Student: The target is a DUF2007 domain-containing protein from Desulfurococcales: MIGRITGSTITLQEAMNYWDLRSVLEVLNPLLVEHGYEPVFFFEGTPVLGQGGFSVIIKLSKELAPSDRRLVKRILEANGFKVVEEDQR

The starting binder is a nanobody: EVQLVESGGGLVQPGGSLRLSCAASGVTSSTYIMGWFRQAPGKGREFVATHYNRGSTDRTNYADSVKGRFTISRDNAGNSVYLQMNSLRAEDTAVYYCLFNEFPGGLFSFDNEYWGQGTQVTVSS

In silico complex, binder last:
Amino acid sequence: MIGRITGSTITLQEAMNYWDLRSVLEVLNPLLVEHGYEPVFFFEGTPVLGQGGFSVIIKLSKELAPSDRRLVKRILEANGFKVVEEDQR
Amino acid sequence: EVQLVESGGGLVQPGGSLRLSCAASGVTSSTYIMGWFRQAPGKGREFVATHYNRGSTDRTNYADSVKGRFTISRDNAGNSVYLQMNSLRAEDTAVYYCLFNEFPGGLFSFDNEYWGQGTQVTVSS
């Protein structure tokens, strides 16, 4: 499973079952809401580019602060995601 | 509001079969996931099988412990999902729960997640 963090977007990909995505969203959602990011989750259960699997795109109202980005990365890694961080340009 | 009706649990001998049903009413989206989870006494709830539907596309996933023995399917005419359980074992004894979540416009929300009350499956030696 892959987690991509690009400023105000978090993309979770290549989850082979729904429960893996749902479980990590249960942890992330209250954190992101409490910190004022107003997350919106777009769920894809059909293969899009590349490997099959479930995916979620998390759109935030603002960029993750450095401390919040680190916390999100730790949560994703603890839940079996390989984290890829990308610069916004 | 979505409501779930589960049925088909019961008592069966090892090697026997059961078919669980879960019917969802009040559904407003054609994009959804339905699934089965189970909880044995003294254990946490575990994933069994899911069926994802989006238009004409579907996808099924199984826990390794049930692959080749259990089959999830859906009713093309309705919003029902079934779990055919074959070659049942004592370790399959649990309360089986139906999960339903719908994704209007592709959006995920915990407010659209529903759980059934559970149906008991007992495999007696």
């Amino acid at each position: 499973m892959i987690g991509r963090i690009t400023g105000s977007t978090i993309t979770l990909q290549e989850a082979m079952n729904y429960w893996d995505l749902r479980s990590v969203l249960e942890v992330l959602n209250p954190l992101l809401v409490e910190h004022g990011y107003e997350p919106v989750f777009f769920f894809e259960g059909t293969p899009v580019l590349g490997q099959g699997g479930f995916s979620v795109i998390i759109k935030l109202s603002k960029e993750l602060a450095p401390s919040d980005r680190r916390l999100v990365k730790r949560i994703l890694e603890a839940n079996g995601f390989k984290v890829v961080e990308e610069d916004q340009r | 509001e979505v409501q779930l009706v589960e049925s088909g649990g019961g008592l069966v001998q090892p090697g026997g079969s059961l078919r669980l049903s879960c019917a969802a009413s009040g559904v407003t989206s054609s994009t959804y996931i339905m699934g089965w989870f189970r909880q044995a006494p003294g254990k946490g709830r575990e994933f069994v099988a899911t069926h994802y539907n989006r238009g004409s596309t579907d996808r099924t996933n199984y826990a390794d412990s049930v692959k080749g023995r259990f089959t999830i399917s859906r009713d093309n005419a309705g919003n029902s999902v079934y779990l055919q359980m074959n070659s049942l074992r004592a370790e399959d004894t649990a309360v089986y729960y139906c999960l339903f979540n719908e994704f209007p416009g592709g959006l995920f929300s915990f407010d659209n997640e529903y759980w059934g009350q559970g149906t008991q499956v007992t495999v007696s030696s």

Where do they meet?

Tutor: On the target's helical residues Tyr18, Trp19, Arg22 and Leu25, the strand around Phe41 to Gly45, and nearby Pro47 and Phe54. The binder's CDR3 spans helix and strand, CDR2 lies around target Gly45, and its framework covers target Asn17 and Trp19. Numbering is sequential along each chain, without an antibody scheme. All structures and effects here are computed predictions, untested by experiment.

Student: What happens with L107V and F108W in CDR3?

Tutor: Predicted binding is about unchanged, so the start remains the working design. Val107 still rests on target Phe42. Trp108 keeps the backbone hydrogen bond with target Phe41 and gains a hydrogen bond to target Tyr18, but loses contact with target Arg22. Gains and losses may cancel.

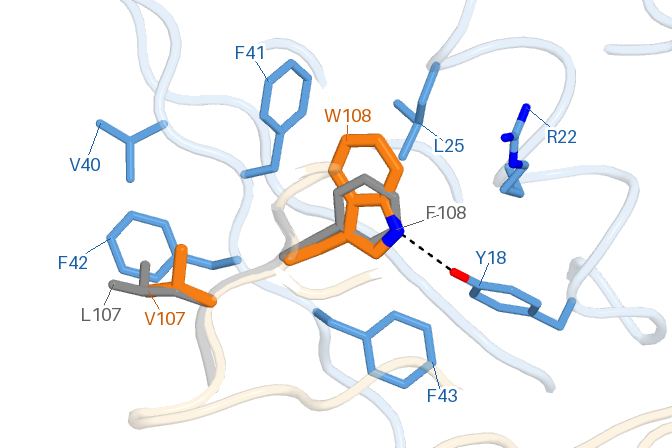
L107V and F108W, old side chains gray and new orange, with target residues including Tyr18, Phe41 and Phe42 in blue. Dashes in these pictures mark polar contacts in a single prediction; the discussion ignores those that don't recur across predictions.

Student: And N101D with G106R, also in CDR3?

Tutor: This variant is predicted to diminish binding greatly. Asn101 hydrogen-bonds to target Tyr18, and Gly106 pairs backbones with target Phe43. The variant has no reliable pose, so I can only suggest that added charge or crowding at the strand is responsible.

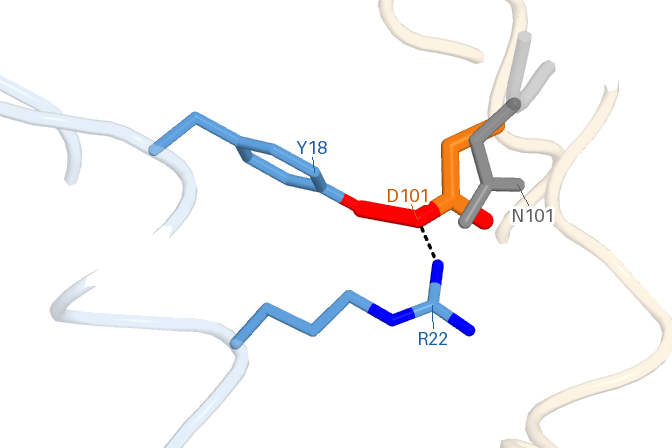
N101D beside target Tyr18 and Arg22.

Student: What about L99V and F103W?

Tutor: They are expected to diminish binding sharply. In CDR3, Leu99 touches target Tyr18, and Phe103 lies against target Tyr18 and Phe43. Shrinking one and enlarging the other could spoil that fit, though the new contacts are uncertain.

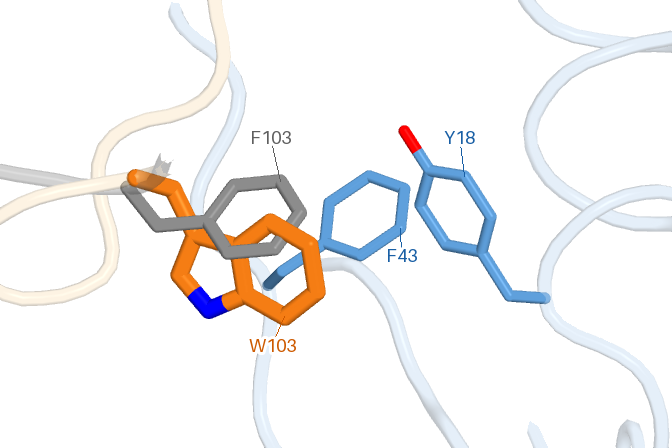
F103W with target Tyr18 and Phe43.

Student: How does N112D fare?

Tutor: It is predicted to diminish binding. Neither side chain at this CDR3 position holds a steady target contact. Elsewhere, binder Phe108 gains target Phe43, while binder Tyr52 loses it and binder Arg59 leaves target Phe54. The contacts don't explain why.

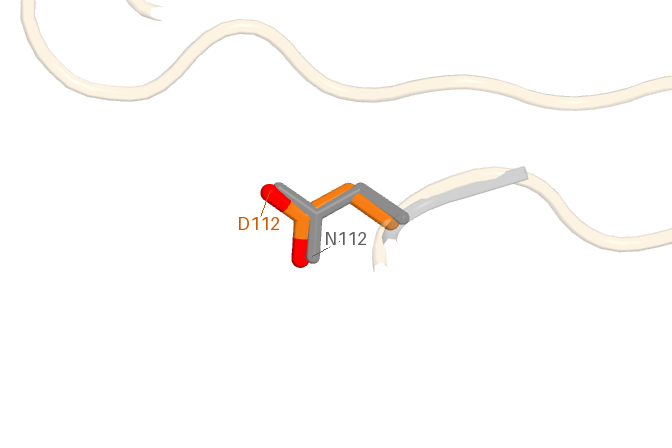
N112D, with no target residue near enough to draw.

Student: What does Y52L do in CDR2?

Tutor: It diminishes predicted binding. Tyr52 lies against target Phe43, Gly45 and Phe54 and hydrogen-bonds to the Gly45 backbone; leucine keeps only Phe54. Binder Arg54 also loses its salt bridge to target Glu44. Leucine has neither ring nor hydroxyl, so it probably cannot span this patch.

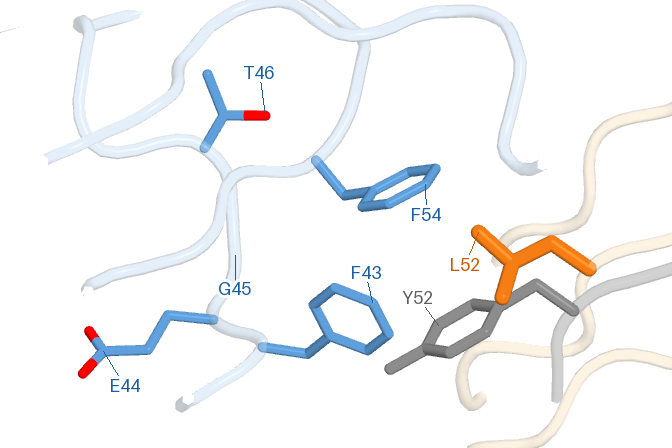
Y52L near target Phe43, Gly45 and Phe54.

Student: And F108L with F110Y?

Tutor: Binding is predicted to diminish steeply, and the variant cannot be placed with confidence. These CDR3 phenylalanines both cover target Arg22 and Leu25 on the helix. A smaller side chain at 108 or an added hydroxyl at 110 might disturb that cover, but their effects can't be separated.

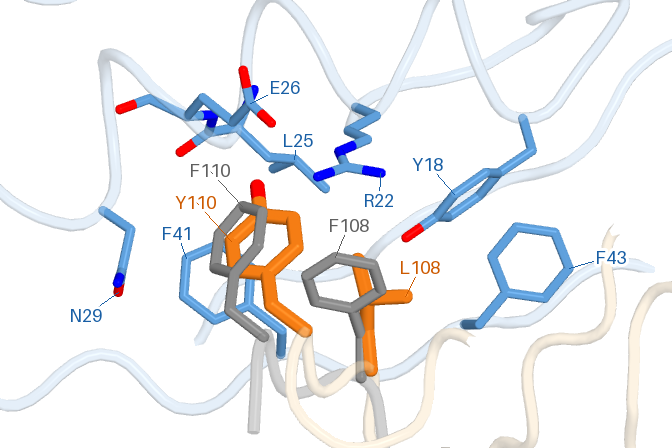
F108L and F110Y with target Arg22, Leu25, Glu26 and Phe41.

Student: What comes of N53T and D58G in CDR2?

Tutor: The pair is predicted to boost binding, and this variant becomes the working design. Neither position steadily touches the target before or after, and binder Asn61 loses its packing against target Asn17, so contacts don't account for the gain. Glycine might let the loop bend more comfortably.

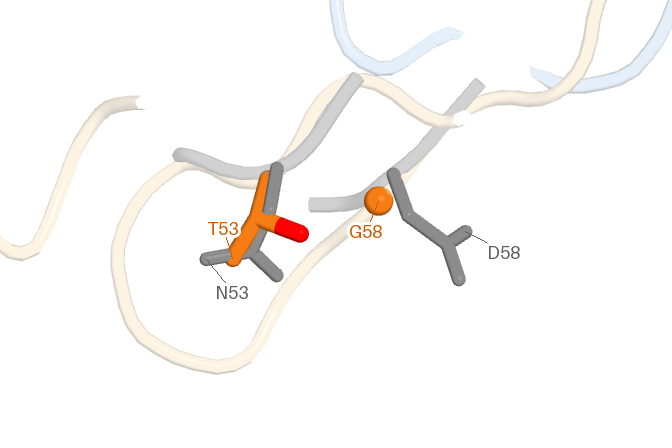
N53T and D58G, with no target residue in drawing range.

Student: On that background, what about R59Y and F110Y?

Tutor: They are predicted to diminish binding greatly. In CDR2, Arg59 hydrogen-bonds to the backbone of target Thr46 and reaches target Phe54; tyrosine gives up both, lying along target Thr46, Pro47 and Val48. Tyr110 trades packing against target Leu25 and Glu26 for hydrogen bonds to their backbone. Binder Tyr52 also loses some packing, and binder Arg54 its salt bridge. The new bonds apparently don't repay these losses.

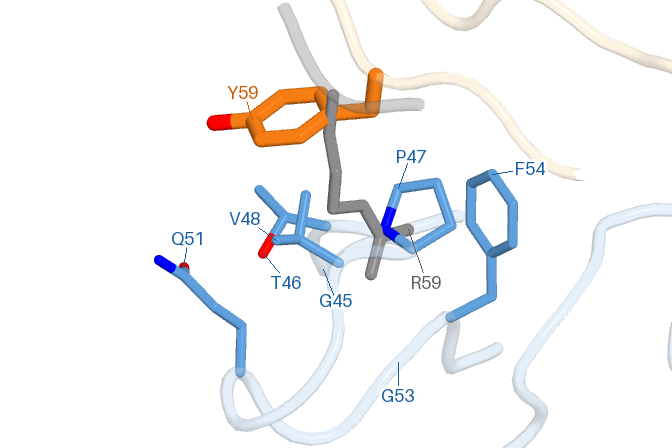
R59Y beside target Thr46, Pro47, Val48 and Phe54.

Student: How about I33T and Y52K?

Tutor: Computed binding diminishes severely, with no dependable pose. Ile33 in CDR1 touches target Tyr18 and Phe54, and Tyr52 shares that phenylalanine. Polar threonine and charged lysine are plausibly poor partners for so aromatic a surface.

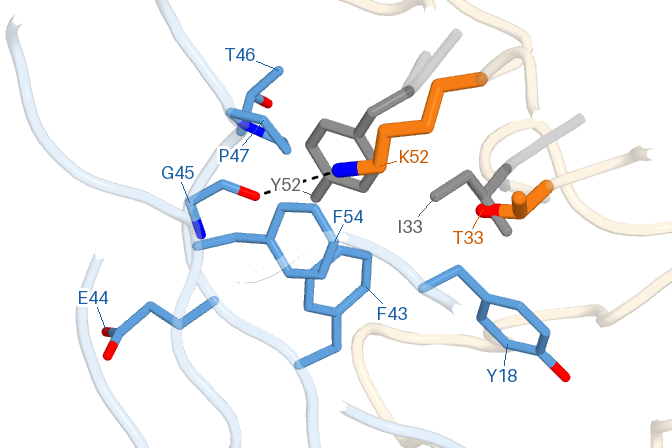
I33T and Y52K with target Tyr18, Phe43 and Phe54.

Student: And Y52R with N101Y?

Tutor: This pair is expected to diminish binding heavily. It removes the ring lying on target Phe43 and Phe54 and replaces the small amide bonded to target Tyr18 with a bulky group. Either could be responsible, since the new arrangement is unresolved.

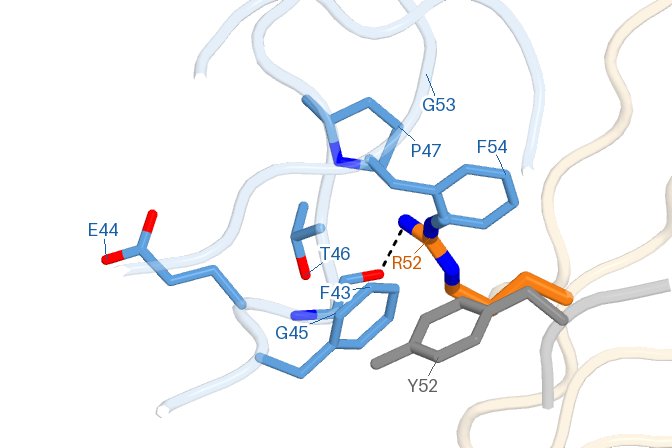
Y52R near target Phe43, Gly45 and Phe54.

Student: What do F110L and E113F do in CDR3?

Tutor: They are predicted to diminish binding greatly. Phe110 covers target Arg22, Leu25 and Glu26, while Glu113 forms a salt bridge with that arginine. No trustworthy pose emerges, but phenylalanine cannot supply the negative charge, and leucine offers less surface.

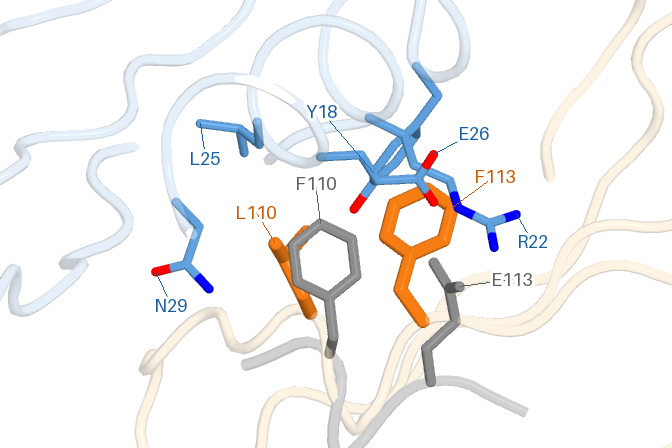
F110L and E113F with target Arg22, Leu25 and Glu26.

Student: What about N101Q?

Tutor: It is predicted to boost binding and joins the working design. Asparagine's hydrogen bond to target Tyr18 gives way to glutamine packing against that residue. The extra methylene may improve the reach while preserving a neutral, polar tip.

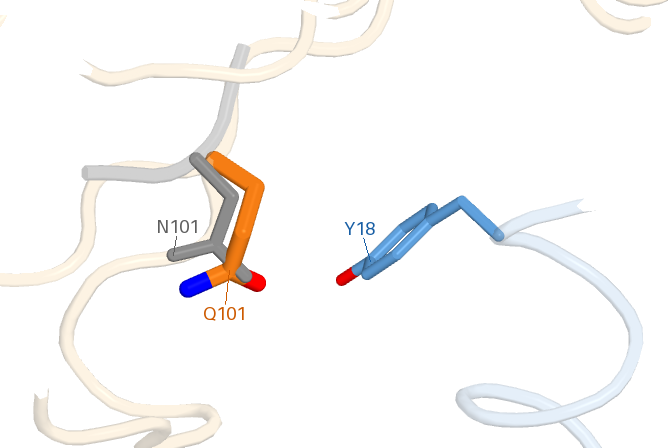
N101Q beside target Tyr18.

Student: And Q101I at the same position?

Tutor: That mutation sharply diminishes predicted binding, so glutamine stays. Isoleucine also touches target Tyr18, but binder Phe47 loses target Trp19 and binder Arg59 loses target Phe54. Touching the tyrosine seems insufficient; a flexible amide may fit where a branched hydrocarbon doesn't.

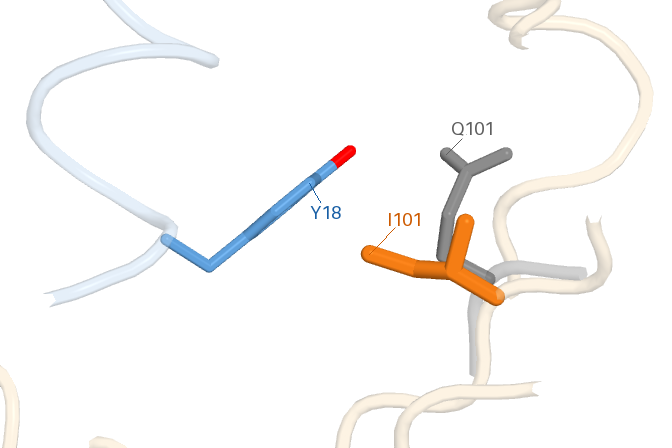
Q101I beside target Tyr18.

Student: How does E113Q fare?

Tutor: It is predicted to diminish binding greatly, leaving the pose uncertain. Glutamine is nearly glutamate's size but lacks the charge for the salt bridge with target Arg22. Because this mutation comes alone, it suggests that the charge itself matters.

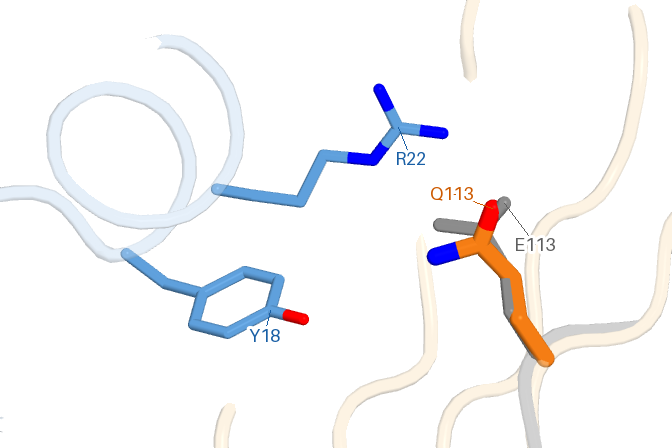
E113Q laid onto the earlier design's pose, with target Tyr18 and Arg22.

Student: What happens with T57S and N112D?

Tutor: Together they boost predicted binding, and both enter the working design. In CDR2, Ser57 settles against target Pro47, where threonine has no steady contact. Asp112 still makes no lasting contact, and binder Phe108 loses target Tyr18. Crediting serine is tempting, since N112D alone diminishes predicted binding in the starting design, but the background differs and no variant isolates T57S.

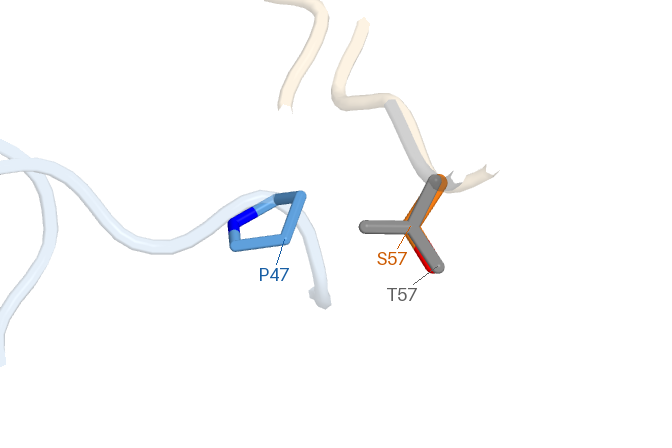
T57S beside target Pro47.

Student: And S57D with F108V?

Tutor: Binding is expected to diminish steeply. Asp57 loses the contact with target Pro47. Val108 keeps the backbone bond to target Phe41 and gains target Phe43, but no longer reaches target Arg22. Binder Tyr52 and Arg54 also lose their hydrogen bonds to target Gly45. The new charge, the missing ring or both may loosen the fit.

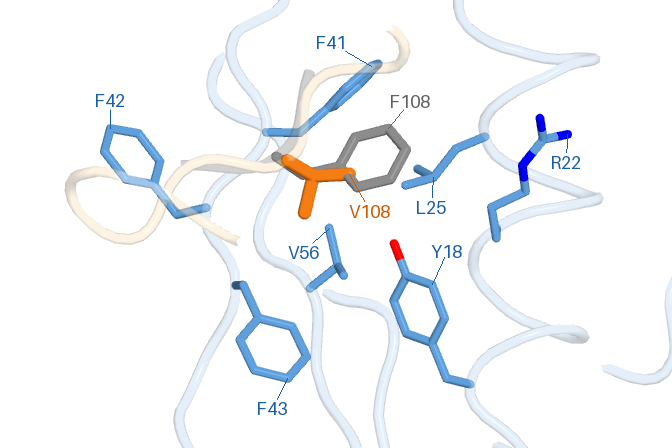
F108V with target Arg22, Leu25, Phe41 and Phe43.

Student: Which design comes out best overall?

Tutor: The one carrying N53T, T57S, D58G, N101Q and N112D, which together are predicted to boost binding greatly over the start: EVQLVESGGGLVQPGGSLRLSCAASGVTSSTYIMGWFRQAPGKGREFVATHYTRGSSGRTNYADSVKGRFTISRDNAGNSVYLQMNSLRAEDTAVYYCLFQEFPGGLFSFDDEYWGQGTQVTVSS

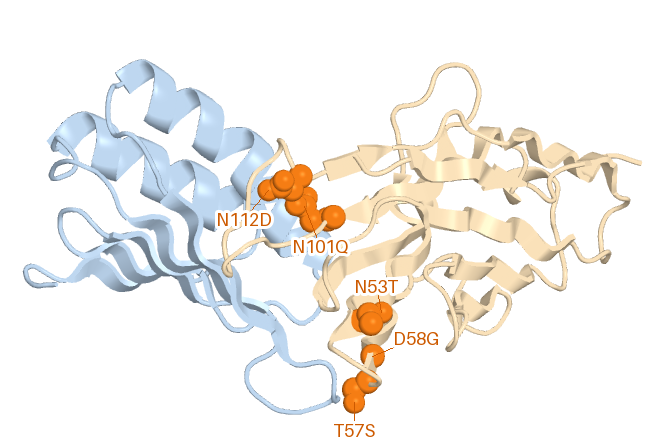
The whole final complex, target pale blue and binder pale orange, with side chains that differ from the start as orange spheres.

Student: So what does this target want from a binder?

Tutor: The predictions favor aromatic cover with well-placed polar groups. In CDR3, that means Phe103 against target Tyr18 and Phe43, an aromatic ring at 108 and phenylalanine at 110 along the helix, and the backbones of Gly106 and Phe108 paired with the target strand. Much of that evidence comes from paired mutations.

Single mutations make a clearer case for a negative charge at binder 113 facing target Arg22, tyrosine at binder 52 spanning target Phe43, Gly45 and Phe54, and glutamine at binder 101, which hydrogen-bonds to target Tyr18 in the confidently modelled final interface. There, binder Ser57 and Arg59 lie against target Pro47, while framework Phe37, Phe47 and Trp115, never varied, surround target Trp19.

The predictions argue against neutralizing binder Glu113, replacing the rings at 52, 108 or 110 with aliphatic side chains, and putting isoleucine at 101. More tentatively, they disfavor new charges against the target's aromatic patch.